# Reading a nanobody interface, mutant by mutant

The target is Regulator of ribonuclease activity B.

Target sequence: MKDQILLAQQDTQTIIEELLDDGSDPHALYLIEHHISSENFDNLEKVAVEAYKLGYEATDPDEDVDDAGNVVIGFDIVSEVPLDAELINAQIAQIITLTEQFGVNYDGWGTYYEDGSDELYDENQETETIH

Starting nanobody, numbered sequentially rather than by an antibody scheme: QVQLVESGGGLVQAGGSLRLSCAASGLTFRHRPTGWFRQAPGKEREFVAAITSDGTTEYADSVKGRFTISRDNSKNTQYLQMNSLKPEDTAVYYCAADPRVYAGGFFRLAYWGQGTQVTVSS

The predicted pose of the binder on its target:
């Protein structure tokens, strides 16, 4: 568990730096998605219930096939939070702890680029003028 | 705007080799799962190869040992080296990328290129 958590946390700072270098907004809220999976849906639901109590949401489940050809079910445990390495790493530790309690897999986490502008808004101008 | 642009397709004799490239703009391949799919006429698009954020690769059984996916993050480009080509490999090949920046082995490829035609003649 401890080694799994450390391995899952090792890239967080680098990912944040890459997002910022690509122009992502350091002040936006980011949808952080932690993916979990299992052949046993009941165990996934137990994780989702506990995650909900901690303030997360869960996405609709989906089916995947693993390397051995087994059908697995998965979904994301999600939240919108500031782009903060300590906060995201705390989430990783918290979610991995739940997945180990209920015997499900923690597959990783991701987020989306946020450019911080609404875009130049349409059109018209946009520019600065638009609508 | 995200764009994925494939190149390197063409006509090749069976047993030959081709190297496909996919250059990206509007996103960075580093820390992002990416891959290749193909579609032959009248068939569903099928998985060919993928590479995860940490460099782990996965291949369809039909191409294992013949195809190699790779990525050059400094050029923001991924590649598919195709060796020992067979007529059955004839298809349009598509570059694909996860819209997320991701840490882990899971992938959800949703950005797609326009495709490049590969034709393998006997």
């Amino acid at each position: 568990m401890k080694d799994q958590i450390l391995l899952a946390q090792q890239d967080t700072q680098t990912i944040i730096e890459e997002l910022l270098d690509d122009g992502s907004d350091p002040h936006a809220l980011y949808l952080i998605e932690h993916h979990i999976s299992s052949e046993n849906f009941d165990n996934l639901e137990k994780v989702a219930v506990e995650a909900y109590k901690l303030g997360y949401e869960a996405t609709d489940p989906d089916e995947d096939v693993d390397d051995a050809g087994n059908v697995v079910i998965g979904f994301d445990i999600v939240s919108e939070v500031p782009l903060d390495a300590e906060l995201i790493n705390a989430q990783i530790a918290q979610i991995i702890t739940l997945t180990e309690q209920f015997g499900v897999n923690y597959d990783g986490w991701g987020t989306y680029y946020e450019d911080g502008s609404d875009e130049l808004y349409d059109e018209n101008q946009e520019t600065e003028t638009i609508h | 705007q995200v764009q994925l642009v494939e190149s390197g397709g063409g006509l090749v004799q069976a047993g030959g080799s081709l190297r496909l490239s996919c250059a990206a703009s509007g996103l960075t391949f580093r820390h992002r799962p990416t891959g290749w799919f193909r579609q032959a006429p009248g068939k569903e698009r099928e998985f060919v190869a993928a590479i995860t954020s940490d460099g782990t690769t996965e291949y369809a059984d039909s191409v294992k040992g013949r195809f190699t996916i790779s990525r050059d993050n400094s050029k923001n480009t991924q590649y598919l080296q195709m060796n020992s080509l067979k007529p059955e490999d004839t298809a349009v090949y598509y570059c694909a990328a996860d819209p997320r920046v991701y840490a882990g082995g899971f992938f959800r490829l949703a950005y797609w290129g326009q495709g490049t035609q590969v034709t393998v003649s006997s």

All structures and binding outcomes here are computed predictions, and none has been checked by measurement.

## 1. Y102R

Is Y102R harmful or helpful?

Prediction: Very harmful, apparently. In the starting design, our first reference, CDR3's Tyr102 lies against target Gly108, Trp109 and Gly110 and hydrogen-bonds to the Gly108 backbone. With arginine, the model finds no reliable binding arrangement. A long, charged side chain probably suits this uncharged stretch of strand poorly. The reference stays.

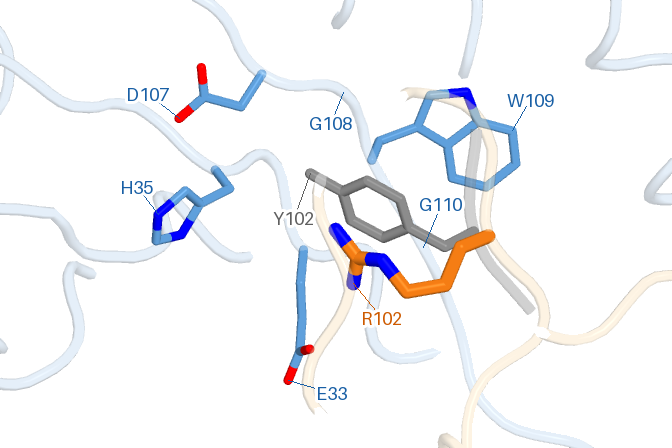
Y102R near target Gly108, Trp109 and Gly110, with the old side chain gray, the new one orange and target residues blue. In every panel, a dashed line is a polar contact in that particular model; a bond that most other predictions lack is treated as absent in the text.

## 2. P99I+F106L

Does P99I+F106L weaken or strengthen the binder's association with the target?

Prediction: Weakens it greatly. In the reference CDR3, Pro99 rests on target Tyr112 and Phe106 on target His35. The mutant has no dependable placement. Both replacements are hydrophobic, so proline's rigidity or phenylalanine's flat ring may be what is missed. Neither change is kept.

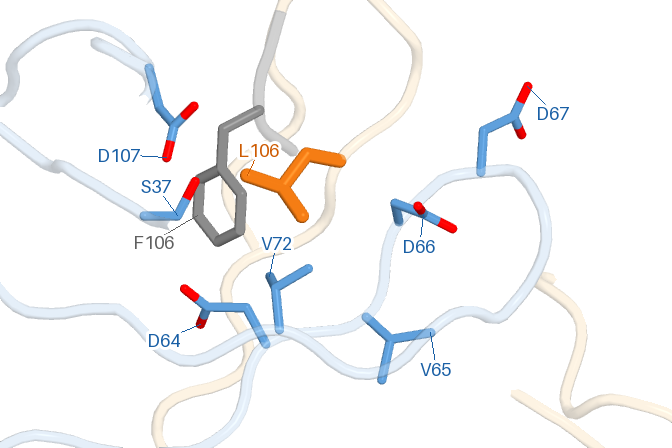
F106L, with target residues including Asp64, Val65 and Asp107.

## 3. A103R+G105S

Could A103R+G105S give the binder a tighter hold on the target?

Prediction: Yes, a tighter hold. In CDR3, Arg103 keeps alanine's packing and backbone hydrogen bond with target Trp109, adding a salt bridge to Asp11 and a hydrogen bond to the Leu7 backbone. Binder Ser105 retains glycine's backbone pairing with target Asp107 and adds a hydrogen bond to that backbone.

Elsewhere, binder Arg30 meets target Glu18, and binder Arg45 pairs with target Glu128. Positive charge plausibly suits this acidic surface, though the two changes cannot be credited separately. This mutant becomes the reference.

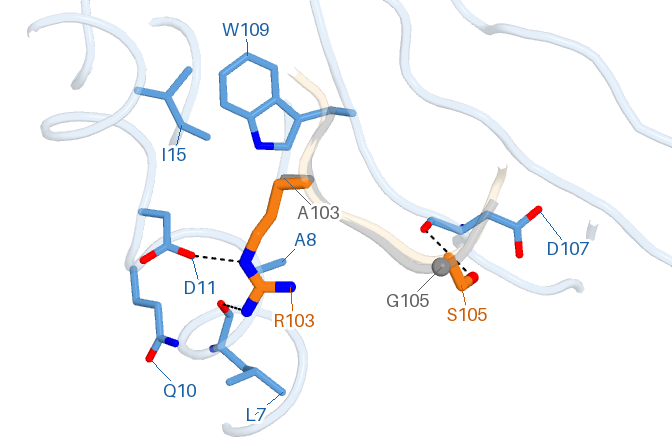
A103R+G105S, with target Leu7, Asp11, Asp107 and Trp109.

## 4. G104D+Y111G

Is binding to the target preserved in the G104D+Y111G mutant?

Prediction: No, it is sharply reduced. Binder Gly104 only grazes target Asp107 and Gly108, while binder Tyr111 leans on target Tyr121. The mutant cannot be placed with any certainty. Aspartate may be repelled by Asp107, and glycine removes an aromatic contact; either could be responsible. The reference stands.

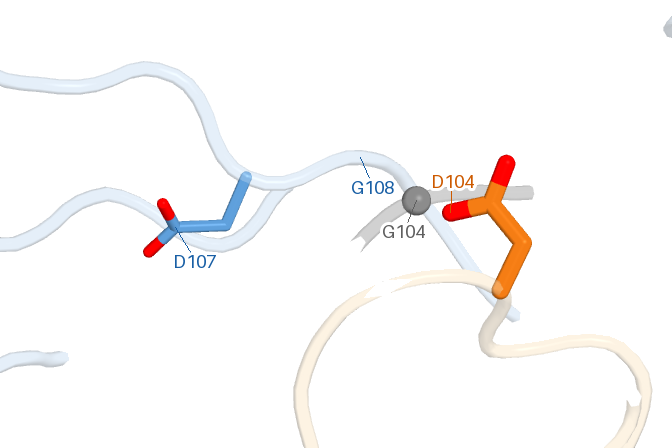
G104D beside target Asp107 and Gly108.

## 5. R108S

Does R108S strengthen binding to the target?

Prediction: No, binding gets much weaker. CDR3's Arg108 forms salt bridges with target Glu33 and Asp76 and touches Thr127. Serine, short and neutral, makes no lasting contact. Binder Phe37 and Arg45 also lose target Glu128, and small gains elsewhere do not compensate. This acidic patch seems to need a long, positive partner, so Arg108 stays.

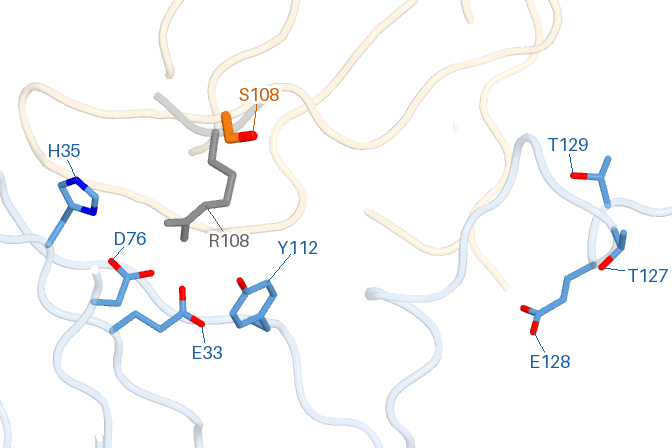
R108S, with target Glu33, Asp76 and Thr127.

## 6. R30P+R103V+F107E

In the computational model, does R30P+R103V+F107E tighten or loosen the complex?

Prediction: It loosens the complex severely. In the reference, CDR1's Arg30 pairs with target Glu18, CDR3's Arg103 with target Asp11, and binder Phe107 lies along target Ile130. No trustworthy complex emerges for the mutant. Removing positive charges while adding a negative one is probably a poor match for an acidic target. All three changes are dropped.

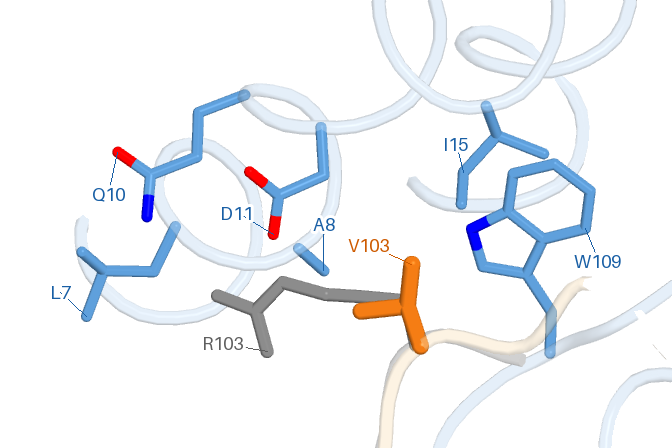
R103V near target Leu7, Asp11 and Trp109.

## 7. Y102G

Is Y102G harmful or helpful?

Prediction: Helpful, apparently. The binder gives up tyrosine's packing and hydrogen bond along target Gly108 to Gly110, and Gly102 merely brushes Ile15, Trp109 and Gly110. Binder Arg103 gains contact with target Ala8, while several other contacts disappear.

The contacts alone do not explain the gain. Perhaps glycine lets CDR3 settle more comfortably, which bulky arginine would not allow. This mutant is the new reference.

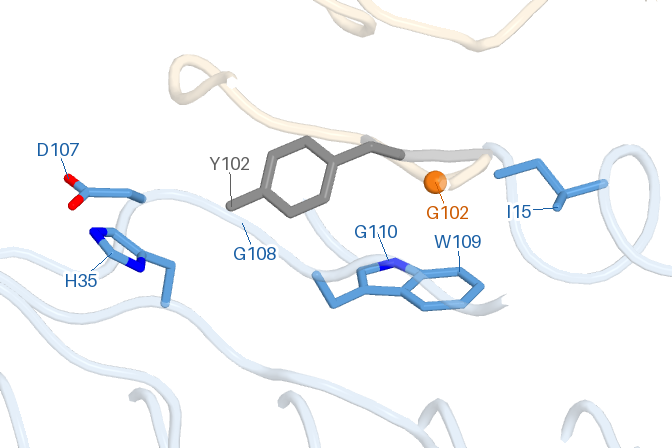
Y102G, with target Ile15, Gly108, Trp109 and Gly110.

## 8. S105N

Does S105N weaken or strengthen the binder's association with the target?

Prediction: Weakens it. Binder Asn105 keeps the backbone pairing with target Asp107 but lacks serine's extra hydrogen bond, and binder Arg103 slips off target Ala8. A short hydroxyl probably reaches the Asp107 backbone more easily than a longer amide does. Ser105 is retained.

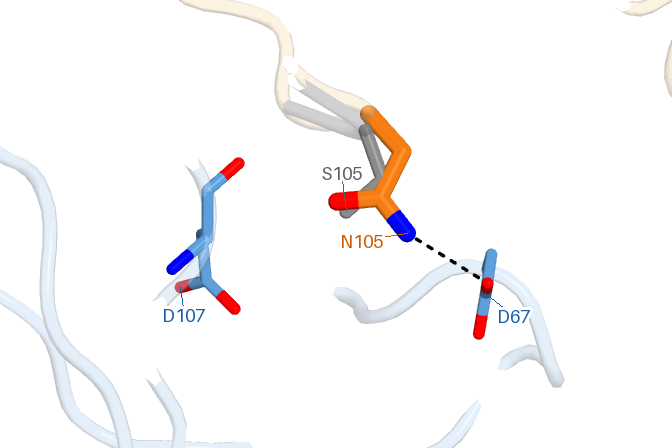
S105N near target Asp67 and Asp107.

## 9. G102K+G104Q+F106G

Could G102K+G104Q+F106G give the binder a tighter hold on the target?

Prediction: No, a far looser hold. Binder Gly102 and Gly104 skim the target strand, while Phe106 covers target His35 and Asp107 to Trp109. The model cannot settle on a position for the mutant. Long side chains may crowd the strand just as the supporting ring is removed. The reference is unchanged.

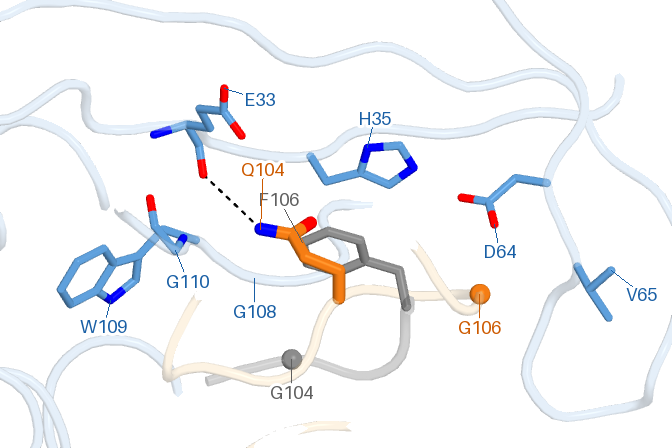
F106G and G104Q, with target His35, Gly108 and Trp109.

## 10. P99M

Is binding to the target preserved in the P99M mutant?

Prediction: No, it is greatly reduced. Methionine still touches target Tyr112, as binder Pro99 does, but the nanobody shifts. Binder Val101 leaves target Ile15, and binder Ser105 loses its hydrogen bonds to Asp107. Proline's ring restricts the backbone, so it likely holds CDR3 in shape for these more distant contacts. Pro99 stays.

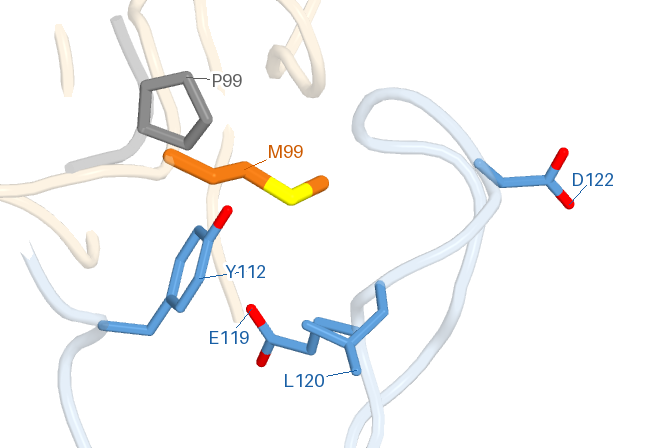
P99M beside target Tyr112, Glu119 and Leu120.

## 11. H31N+P33A+G104S

Does H31N+P33A+G104S strengthen binding to the target?

Prediction: Yes, it strengthens binding. In CDR1, Asn31 keeps histidine's contact with target Ile15 and hydrogen bond to Glu18, but no longer touches Asp11. Binder position 33 makes no steady contact as either proline or alanine. In CDR3, Ser104 turns glycine's glancing touch into a hydrogen bond to the target Asp107 backbone and packing against Gly108.

Some contacts fade, including binder Arg30's salt bridge to Glu18. Ser104 offers the most visible explanation, but it is not tested alone. All three changes enter the reference.

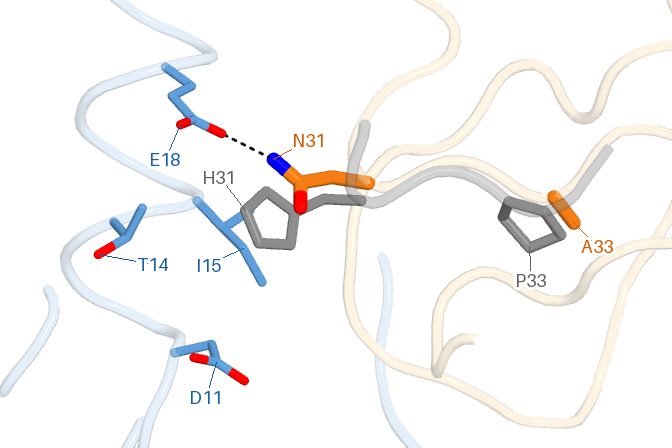
H31N and P33A, with target Asp11, Ile15 and Glu18.

## 12. T28W+N31L+R100D

In the computational model, does T28W+N31L+R100D tighten or loosen the complex?

Prediction: It loosens the complex drastically. Binder Thr28 and Asn31 hydrogen-bond to Asp22 and Glu18 on the target helix, and binder Arg100 forms a salt bridge with target Glu33. The mutant yields no credible docked structure. Hydrophobic replacements are likely poor partners for those carboxylates, and Asp100 would turn attraction into repulsion. The reference holds.

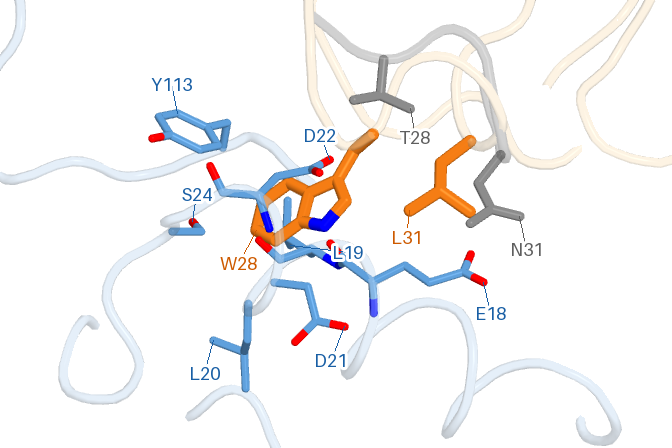
T28W and N31L near target Glu18 and Asp22, with the mutant laid onto the earlier design's pose.

## 13. P99E+S104Y

Is P99E+S104Y harmful or helpful?

Prediction: Very harmful, apparently. Binder Glu99 still contacts target Tyr112. Binder Tyr104 lies against target Gly108 and Trp109 but loses serine's hydrogen bond to Asp107. As with P99M, keeping the Tyr112 contact may not make up for losing proline, though the bulky tyrosine could also contribute. Neither change is adopted.

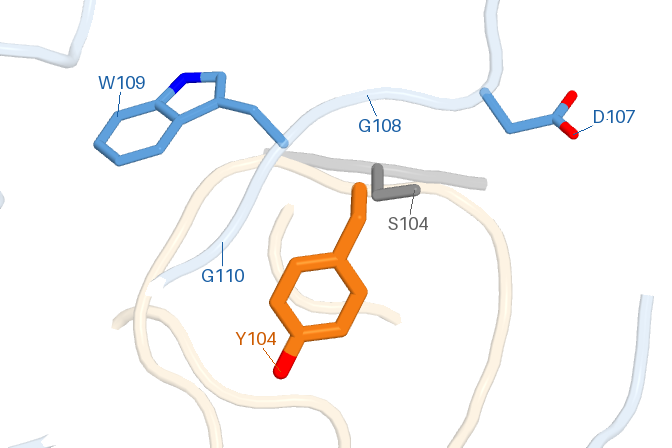
S104Y along target Asp107 to Gly110.

## 14. G102Y

Does G102Y weaken or strengthen the binder's association with the target?

Prediction: Weakens it greatly. Binder Gly102 lightly touches target Ile15, Trp109 and Gly110, and restoring the original tyrosine leaves no convincing bound arrangement. The starting design accommodated this ring, so context seems to matter: subsequent changes, perhaps nearby Ser104, may leave it less room. Gly102 remains.

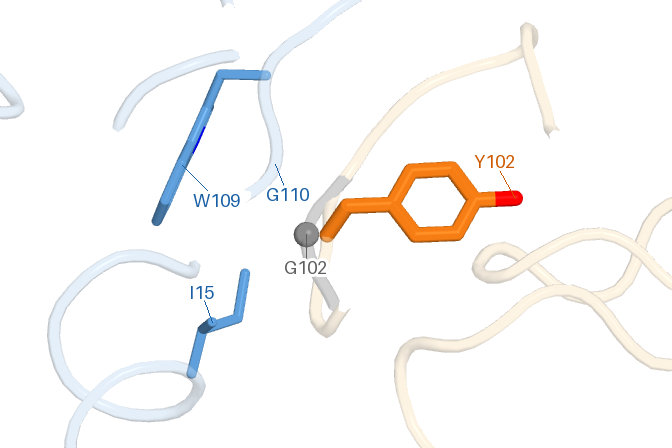
G102Y facing target Ile15, Trp109 and Gly110.

## 15. E58N+R103G+L109F

Could E58N+R103G+L109F give the binder a tighter hold on the target?

Prediction: No, a much looser hold. In CDR2, Asn58 removes a negative charge near target Asp67. In CDR3, Phe109 gains contacts with target Glu128 and Ile130 that leucine lacked. Binder Gly103, however, keeps only the backbone bond to target Trp109 and gives up Asp11. That lost salt bridge plausibly outweighs the gains, though its effect is not isolated. The reference is kept.

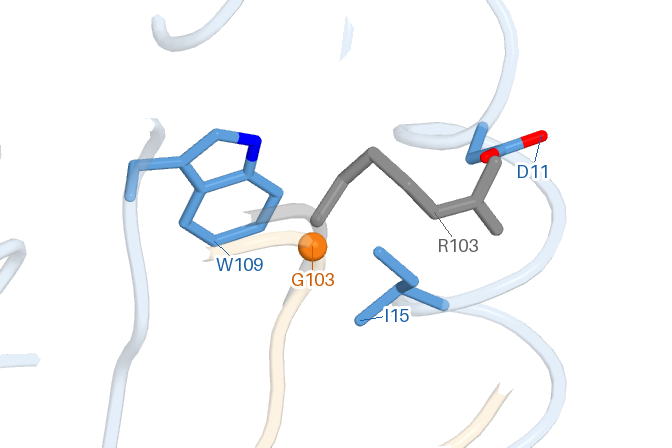
R103G, with target Asp11, Ile15 and Trp109.

## 16. Y59K+R100Y+F106H

Is binding to the target preserved in the Y59K+R100Y+F106H mutant?

Prediction: No, it is heavily reduced. Binder position 59 has no stable target contact before or after. Binder Tyr100 trades arginine's salt bridge with target Glu33 for hydrogen bonds and broad packing around Glu33, His35 and Gly110. Binder His106 touches target Thr129, whereas phenylalanine lay on His35.

The nanobody shifts: CDR1 gains salt bridges, but binder Arg103 loses target Asp11 and Ser104 loses Asp107. The new contacts seem not to repay the disturbed CDR3 fit, and the reference stays.

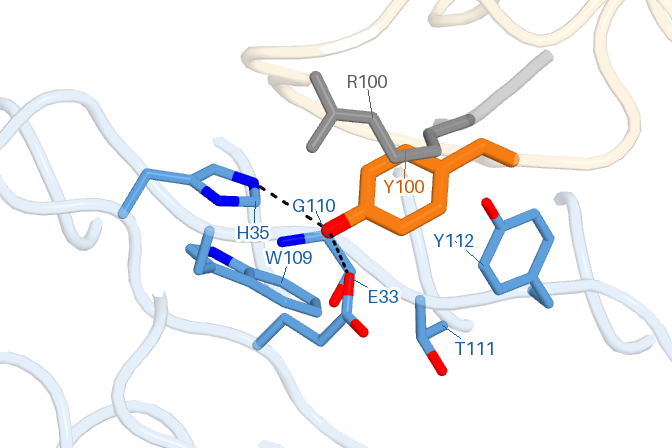
R100Y, with target Glu33, His35 and Gly110 to Tyr112.

## What the predictions favor

The best design is mutant 11, carrying H31N+P33A+Y102G+A103R+G104S+G105S. It is predicted to bind far better than the start, with a confidently modelled interface.

Final sequence: QVQLVESGGGLVQAGGSLRLSCAASGLTFRNRATGWFRQAPGKEREFVAAITSDGTTEYADSVKGRFTISRDNSKNTQYLQMNSLKPEDTAVYYCAADPRVGRSSFFRLAYWGQGTQVTVSS

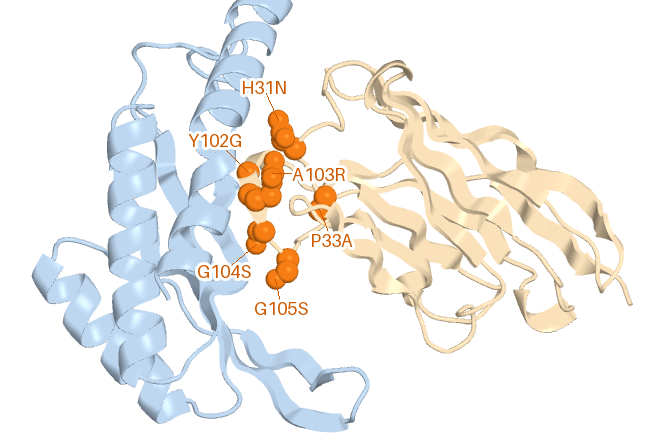
The final complex, with the target pale blue, the binder pale orange and side chains that differ from the start as orange spheres.

The predictions favor a CDR3 that runs along the target strand from Asp107 to Thr111, pairing backbones through binder Val101, Arg103 and Ser105. Small side chains suit this stretch: glycine at 102, and serines at 104 and 105 that hydrogen-bond to the Asp107 backbone.

Around it, the target's acids favor long, positive partners: binder Arg100 for Glu33, Arg103 for Asp11 and Arg108 for Asp76. Binder Pro99 on target Tyr112 appears to shape the loop, while Val101 and Phe106 supply hydrophobic contact with target Leu19 and His35. In CDR1, polar Thr28 and Asn31 meet target Asp22 and Glu18.

The predictions argue against bulk at binder position 102, asparagine at 105, and losing Pro99 or Arg108. Less certainly, since the evidence comes from combined changes, they disfavor large side chains at 104, replacing Arg100, Arg103 or Phe106, and adding negative charge to CDR3.